A lysine on a helix marks this site on the archaeal 50S ribosomal protein L18e, with hydrophobic strand residues and charged loops nearby. The binder is a nanobody, numbered sequentially along its chain, as is the target. All structures and effects on binding here are computed, and none has been tested experimentally.

Target sequence: MYGTSNVNLRILIASLKKKSNFWKKVSELLSVPARKRITVNLGKLNDYKDGDIVVIPGKLVAGGQLDKKLTISCWRFSEAVLTKIKNSGSKVVSLHDLAMKDSNGNTLRLVA

Starting nanobody: EVQLVESGGGLVQAGGSLRLSCVASGITISGYINAWYRQPPGNERDWVATIIDGTSFSADSVKGRFTVSRDNAKNTLYLQMNSLEPEDTATYYCWDKNNNIWGQGTLVTVSS

Computed backbone of the complex, before any changes:
Amino acid sequence: MYGTSNVNLRILIASLKKKSNFWKKVSELLSVPARKRITVNLGKLNDYKDGDIVVIPGKLVAGGQLDKKLTISCWRFSEAVLTKIKNSGSKVVSLHDLAMKDSNGNTLRLVA
Amino acid sequence: EVQLVESGGGLVQAGGSLRLSCVASGITISGYINAWYRQPPGNERDWVATIIDGTSFSADSVKGRFTVSRDNAKNTLYLQMNSLEPEDTATYYCWDKNNNIWGQGTLVTVSS
């Protein structure tokens, strides 16, 4: 479950470093020690507009409610937050898959 | 050289249907993130629907009435609009989010 995150994170970081400045920044924010990585409450995502694609270079946790329809990508989701996202009608895409589909990132919203 | 061209707009009575097309040239839209937005007269551009990996989701205001699809062989994005309401009157734009390219728009007018 979580026992391989360091290896998988290293692979992800290496992949993102090869992409645009947006993805390089995401890789830098992920490269910090785990205790320094960003944690974002779900409710903070209401600051964005319906249809936005938001990238969290860290963990998304279930604090608050999501009233917007977003595409959400982050390194880790808590189990509770995934249920809330599905129930809200928002979509989840892994960081790897999103970077493959949008290697430029100019229209993505970085949540820091 | 690279462009998205919308077509299929026009005047339609409330309760009617239209299918919009967005033909891409100079780029391939398969495997990318594409969206429909609309701009009602005198208002800002609003999100309508997004397609990712052949899966789509849409704004609550059009849910159940509008369907996004993509024909990769024709390099064309579609918006099927059913049960049209006067509030759907807007210029409709397709968007290739990866390349941040918009079409010129096609006007839809829904009369009561």

Substitutions are always in the binder. Each design is compared with the parent sequence, the best one up to that point.

## Design 1: CDR1 neighbours

Q: Binder Y32 grazes target K101, while I33 packs against target I53 and K101. What is the verdict on Y32F with I33D: tighter, looser or the same binding?

A: Far looser, by prediction, with no reliable pose. A carboxylate against hydrophobic I53 is a plausible cause, though the substitutions are not separated here.

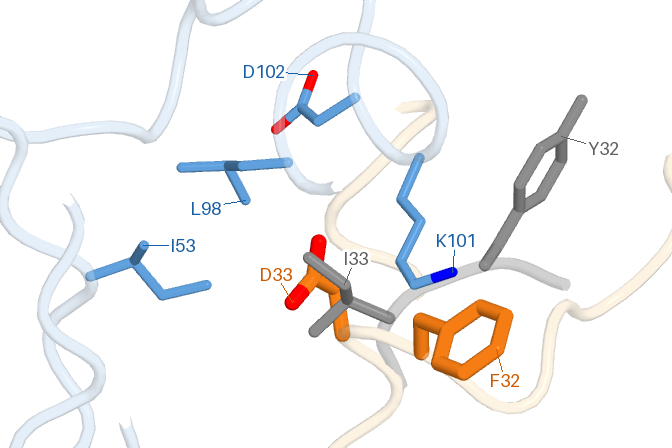
I33D and Y32F overlaid on the parent pose near target I53 and K101, with old side chains gray, new ones orange and target residues blue. Dashes in these pictures mark polar contacts in a single prediction; the text counts only contacts that most of the models share.

## Design 2: Positions 57 and 97

Q: In CDR2, F57 lies against target K69, L70 and K91. In CDR3, K97 packs on target I53 and hydrogen-bonds through its backbone to target T107. Would you expect F57L with K97R to destabilise the complex?

A: Yes, it is likely severely destabilised, and no convincing pose emerges. Both substitutions look conservative, but leucine lacks the flat ring and arginine has a bulkier tip. Either could matter.

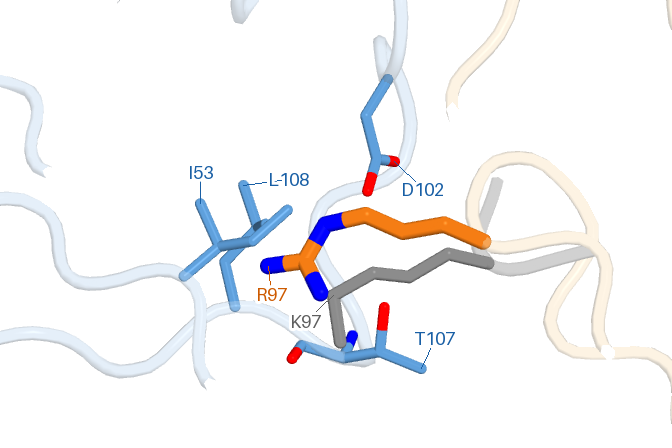
K97R overlaid on the parent pose near target I53 and T107.

## Design 3: Positions 52 and 100

Q: CDR2 residue I52 contacts target T71, K91 and K101, and CDR3 residue N100 rests on target T107. What do I52T and N100G do to affinity?

A: They lower predicted affinity sharply, leaving the binder's placement uncertain. Both remove packing surface, and glycine may also loosen the loop.

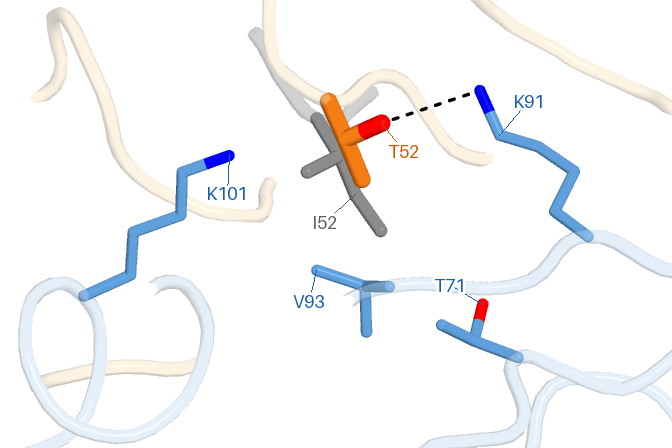
I52T beside target T71, K91, V93 and K101.

## Design 4: Positions 31 and 98

Q: In CDR1, G31 lightly touches target K101, and in CDR3, N98 packs against target D102. Is binding tighter, looser or the same with G31D and N98S?

A: Tighter, in the prediction. S98 hydrogen-bonds to the backbone of target K101, and its own backbone bonds to target N104. Binder F57 also picks up target T71. D31 only brushes K101, though its charge is complementary. The short serine plausibly fits the target backbone better, but neither substitution is isolated. Both enter the parent sequence.

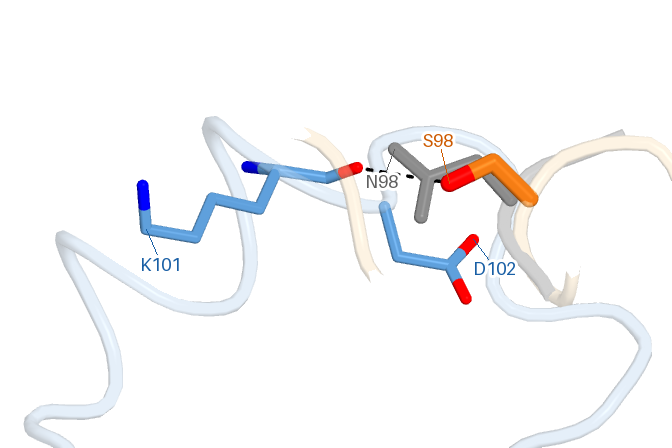
N98S beside target K101 and D102.

## Design 5: Positions 58 and 100

Q: The backbone of CDR2 residue S58 hydrogen-bonds to target K69, and N100 sits against target T107. Would you expect S58W with N100L to destabilise the complex?

A: Yes, a large loss of stability is predicted, with no dependable pose. Tryptophan may crowd the backbone contact, or leucine may suit the polar target loop poorly.

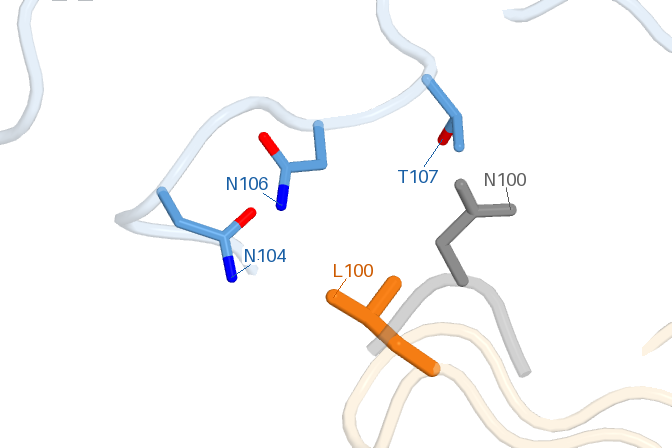
N100L near target N104, N106 and T107.

## Design 6: Positions 31 and 33

Q: Binder D31 skims target K101, and I33 packs on target I53. How do D31N and I33D affect affinity?

A: Predicted affinity falls steeply, and the complex cannot be modelled with confidence. I33D is shared with design 1, strengthening the suspicion that charge is unwelcome against I53, although D31N may contribute.

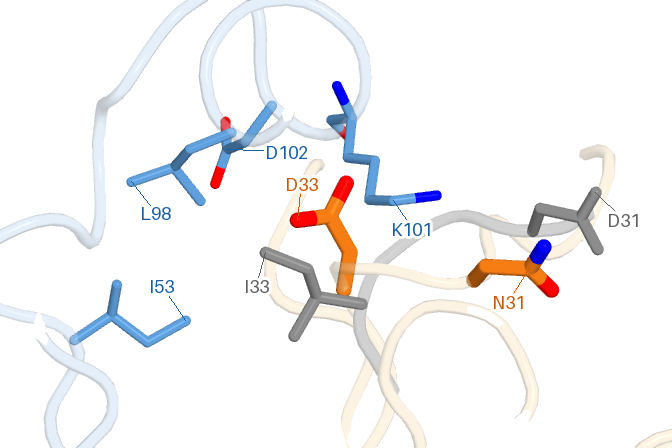
I33D and D31N overlaid on the parent pose near target I53 and K101.

## Design 7: Position 97

Q: Binder K97 packs on target I53, with its backbone bonded to target T107. What is the verdict on K97R alone: tighter, looser or the same?

A: Tighter, as modelled. R97 keeps those contacts and adds hydrogen bonds to the backbones of target G51 and T107, while binder F57 loses target T71. Arginine's branched tip can probably bridge carbonyls that lysine cannot. This points to F57L as the trouble in design 2, although the parent differs. K97R is carried forward.

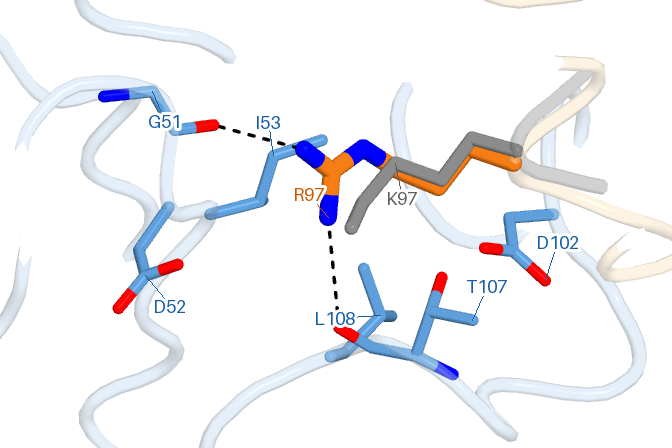
K97R among target G51, I53 and T107.

## Design 8: CDR3 pair

Q: Binder W95 packs against target T107, and R97 engages target G51, I53 and T107. Would you expect W95D with R97N to destabilise the complex?

A: Yes, probably drastically, as no credible pose is found. Aspartate gives up the broad ring, and asparagine seems too short to reproduce arginine's bridge.

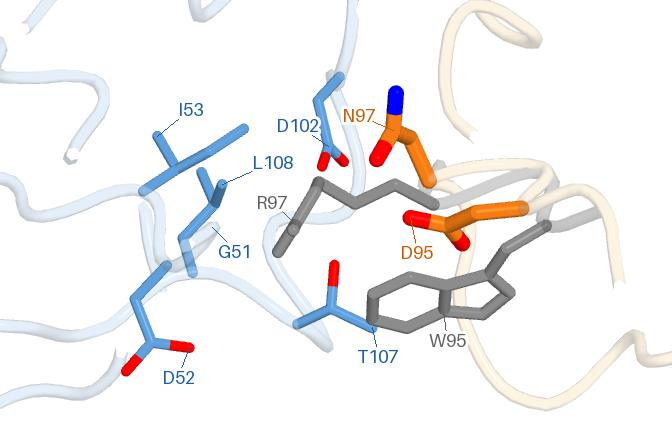
R97N and W95D overlaid on the parent pose near target G51, I53 and T107.

## Design 9: Positions 32 and 54

Q: Binder Y32 only grazes target K101, and CDR2 residue G54 has no steady target contact. What do Y32F and G54E do to affinity?

A: They raise predicted affinity. F32 settles against target V93, D97, L98 and K101, while E54 makes no lasting contact. Losing the hydroxyl may let the ring enter this partly hydrophobic patch, but an indirect contribution from E54 is also possible. Both join the parent sequence.

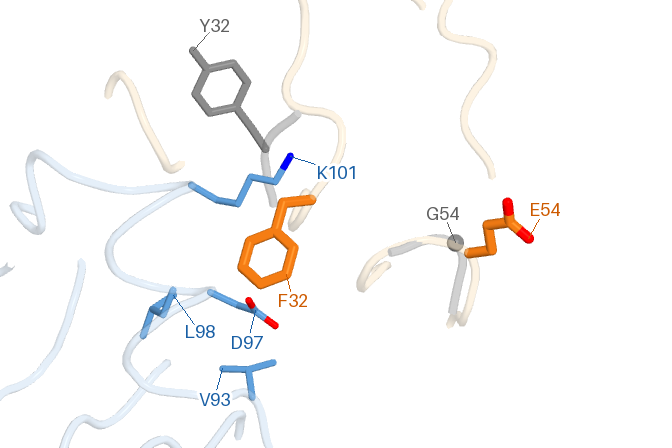
Y32F and G54E, with target V93, D97, L98 and K101.

## Design 10: Position 33

Q: Binder I33 packs against target I53. Does I33H make binding tighter or looser, or leave it the same?

A: Much looser, the model predicts. H33 still touches I53, but binder S98 loses its hydrogen bond to the target K101 backbone. A polar ring may fit badly here and disturb its neighbours. Together with the I33D designs, this suggests a preference for an aliphatic side chain.

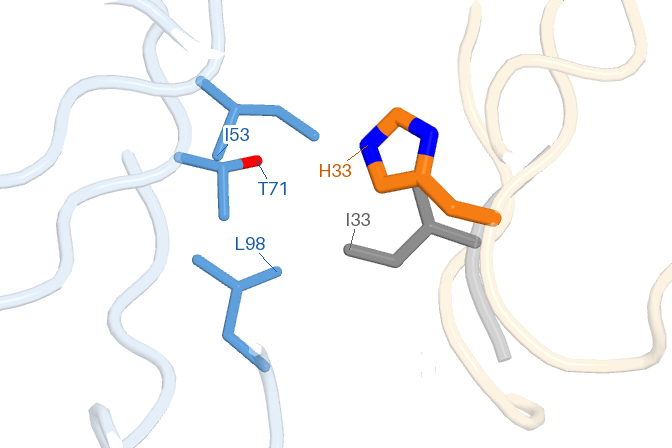
I33H near target I53, T71 and L98.

## Design 11: Position 32

Q: Binder F32 packs on target V93, D97, L98 and K101. Would you expect F32N to destabilise the complex?

A: No, stability likely stays about the same. N32 has no persistent target contact, but the backbone of binder D31 gains a hydrogen bond to K101, which may compensate. The ring therefore seems dispensable, so its packing may not fully explain design 9. The parent keeps F32.

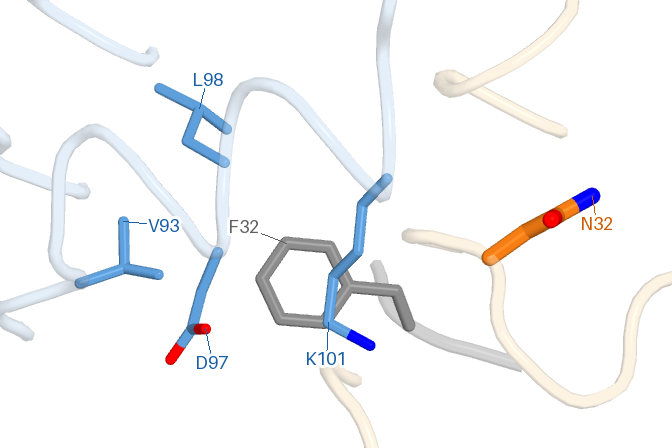
F32N beside target V93, D97, L98 and K101.

## Design 12: Position 55

Q: CDR2 residue T55 just brushes target K91. What does T55Y do to affinity?

A: It lowers predicted affinity. Y55 finds no stable partner on the target. So faint a lost contact hardly explains the drop, and threonine may instead help shape the loop.

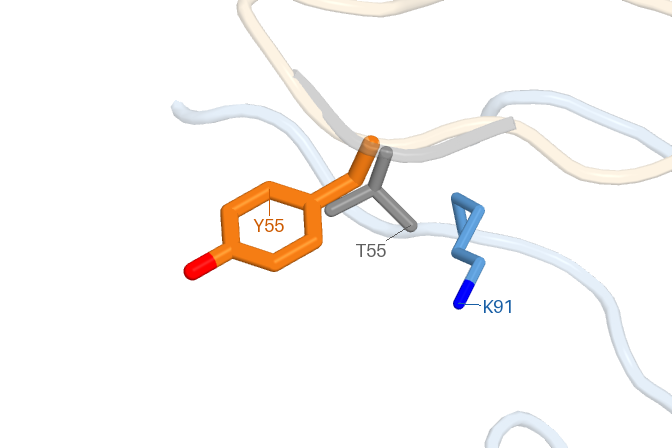
T55Y near target K91.

## Design 13: Positions 52 and 97

Q: Binder I52 packs on target T71, K91 and V93, while R97 engages target G51, I53 and T107. What is the verdict on I52N with R97F: tighter, looser or the same?

A: Far looser, by prediction, and the binder shifts position. N52 hydrogen-bonds to the backbone of target F77, and F97 packs on target F77, V92 and S94. These new contacts apparently cannot replace the original hydrophobic packing and arginine bridge.

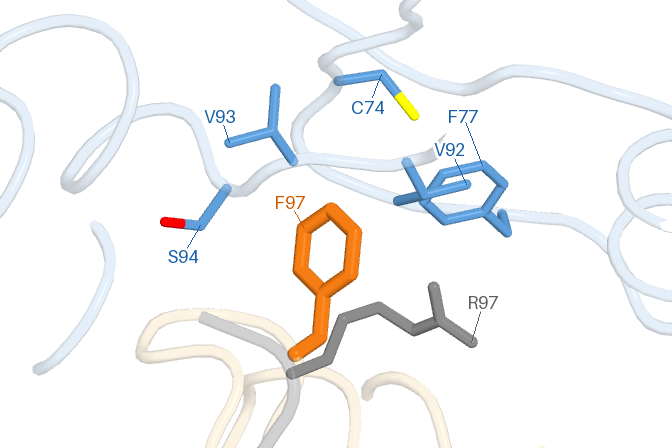
R97F near target F77, V92 and S94, with the parent binder overlaid on the new pose.

## Design 14: CDR2 pair

Q: Binder I52 lies against target T71, K91 and V93, and F57 also contacts K91. Would you expect I52R with F57H to destabilise the complex?

A: Yes, it is likely greatly destabilised, with no trustworthy pose. Arginine would bring positive charge near target K91, and histidine makes the ring at 57 smaller and more polar. Either could spoil the packing.

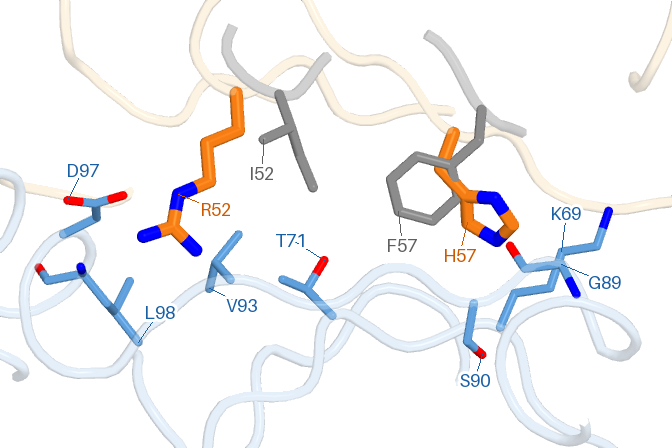
F57H and I52R overlaid on the parent pose near target K69, T71 and V93.

## Design 15: Positions 55 and 98

Q: Binder T55 lightly touches target K91, and S98 hydrogen-bonds to the target K101 backbone. How does affinity respond to T55A with S98N?

A: It is predicted to drop. A55 has no steady contact, and N98 returns to packing on target D102 without serine's hydrogen bond. That loss is a plausible cause, but design 12 suggests that replacing T55 can be costly too.

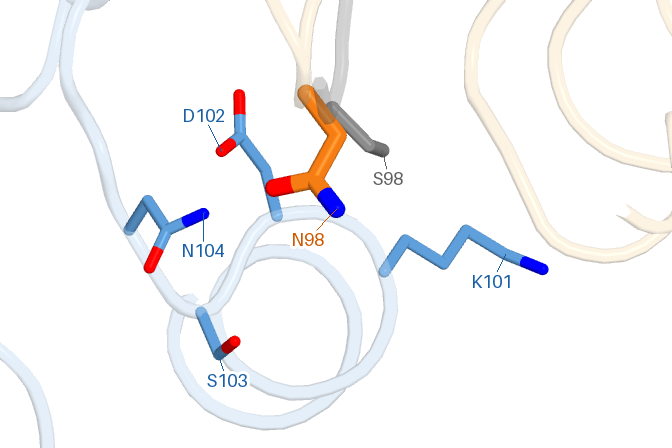
S98N beside target K101 and D102.

## Design 16: Tyrosines in CDR3

Q: Binder S98 bonds to the target K101 backbone, and N100 rests on target T107. Is binding tighter, looser or the same with S98Y and N100Y?

A: Much looser, in the prediction, and no clear pose emerges. The large rings may not fit where CDR3 runs close to the target's loop.

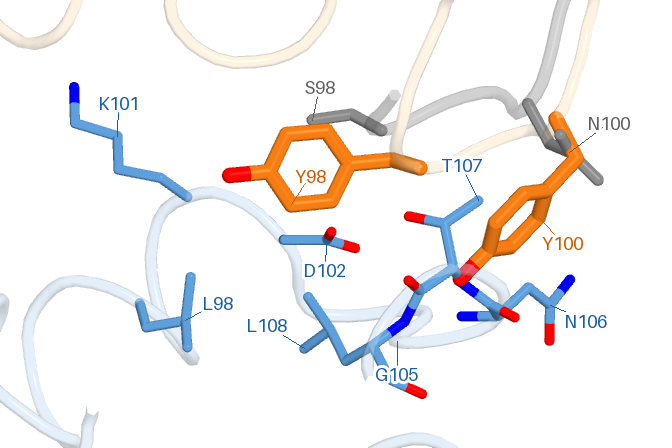
N100Y and S98Y overlaid on the parent pose near target K101, D102 and T107.

## Design 17: Position 98

Q: The hydroxyl of binder S98 hydrogen-bonds to the target K101 backbone. Would you expect S98D to destabilise the complex?

A: Yes, the complex is likely destabilised. D98 merely grazes K101, and the hydrogen bond is gone. Aspartate cannot ordinarily donate to a backbone carbonyl, and nearby target D102 may repel it. This lone substitution supports a role for serine itself.

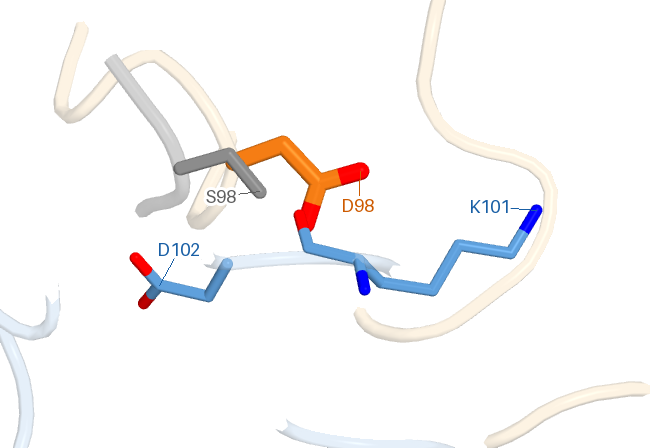
S98D beside target K101 and D102.

## Design 18: Positions 98 and 100

Q: With binder S98 bonded to the target K101 backbone and N100 against target T107, what do S98H and N100T do to affinity?

A: They lower predicted affinity greatly, and the pose moves. H98 only skims target K101 through N104, T100 brushes target N106 and T107, and binder R97 loses its backbone hydrogen bond to T107. The altered shapes may push CDR3 out of alignment.

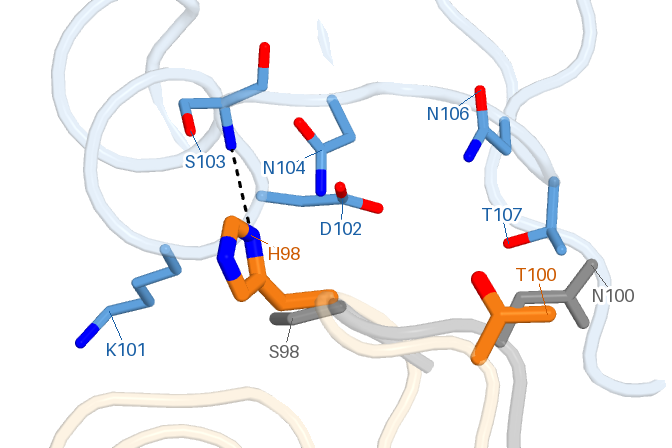
S98H and N100T near target K101, D102, N104 and T107.

## Design 19: Positions 57 and 59

Q: In CDR2, F57 packs on target K91, and A59 has slight contact with target K69. What is the verdict on F57I with A59Y: tighter, looser or the same?

A: Far looser, as computed, with no reliable placement. Isoleucine may be a poor stand-in for the flat ring, as leucine seems to be, or tyrosine may crowd the interface.

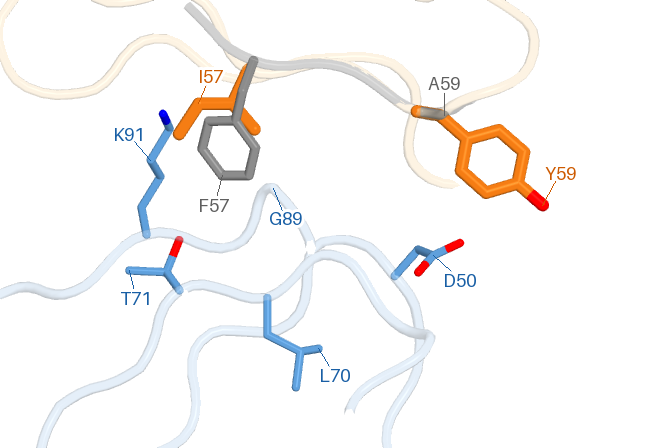
F57I and A59Y overlaid on the parent pose near target L70, T71 and K91.

## The resulting nanobody

Design 9 is the best overall, carrying G31D, Y32F, G54E, K97R and N98S. It is predicted to bind far better than the starting nanobody, with a confidently modelled interface.

Final sequence: EVQLVESGGGLVQAGGSLRLSCVASGITISDFINAWYRQPPGNERDWVATIIDETSFSADSVKGRFTVSRDNAKNTLYLQMNSLEPEDTATYYCWDRSNNIWGQGTLVTVSS

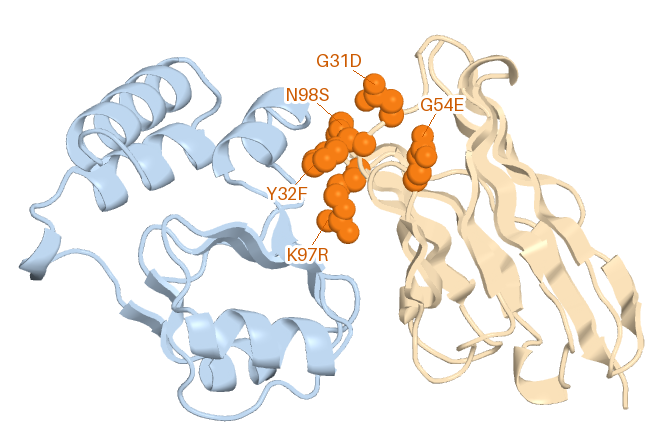
The final complex, with the target pale blue, the binder pale orange and side chains that differ from the start as orange spheres.

## What this target wants

The predictions favor a CDR3 that hydrogen-bonds to the target's backbone: arginine at 97, bridging target G51 and T107, and a small donor, serine, at 98 beside target K101. Binder W95 and N100 pack on T107 and look worth keeping, though neither is varied alone.

They also favor hydrophobic packing on the target's strands, with binder I33 against I53, I52 against T71, K91 and V93, and aromatic F57 against K91. The evidence for 52 and 57 comes only from paired substitutions. Position 32 is more forgiving, accepting phenylalanine or asparagine.

In the final model, binder D31 and framework D60 form salt bridges with target K101 and K69 respectively. The backbone of binder S58 also bonds to K69, and framework W47 packs on target D50, G51 and K69. Their individual contributions are untested.

The predictions argue against polar or charged replacements at 33 and 52, larger or acidic side chains at 98, losing the arginine at 97 or the phenyl ring at 57, and replacing T55 just because it touches so little.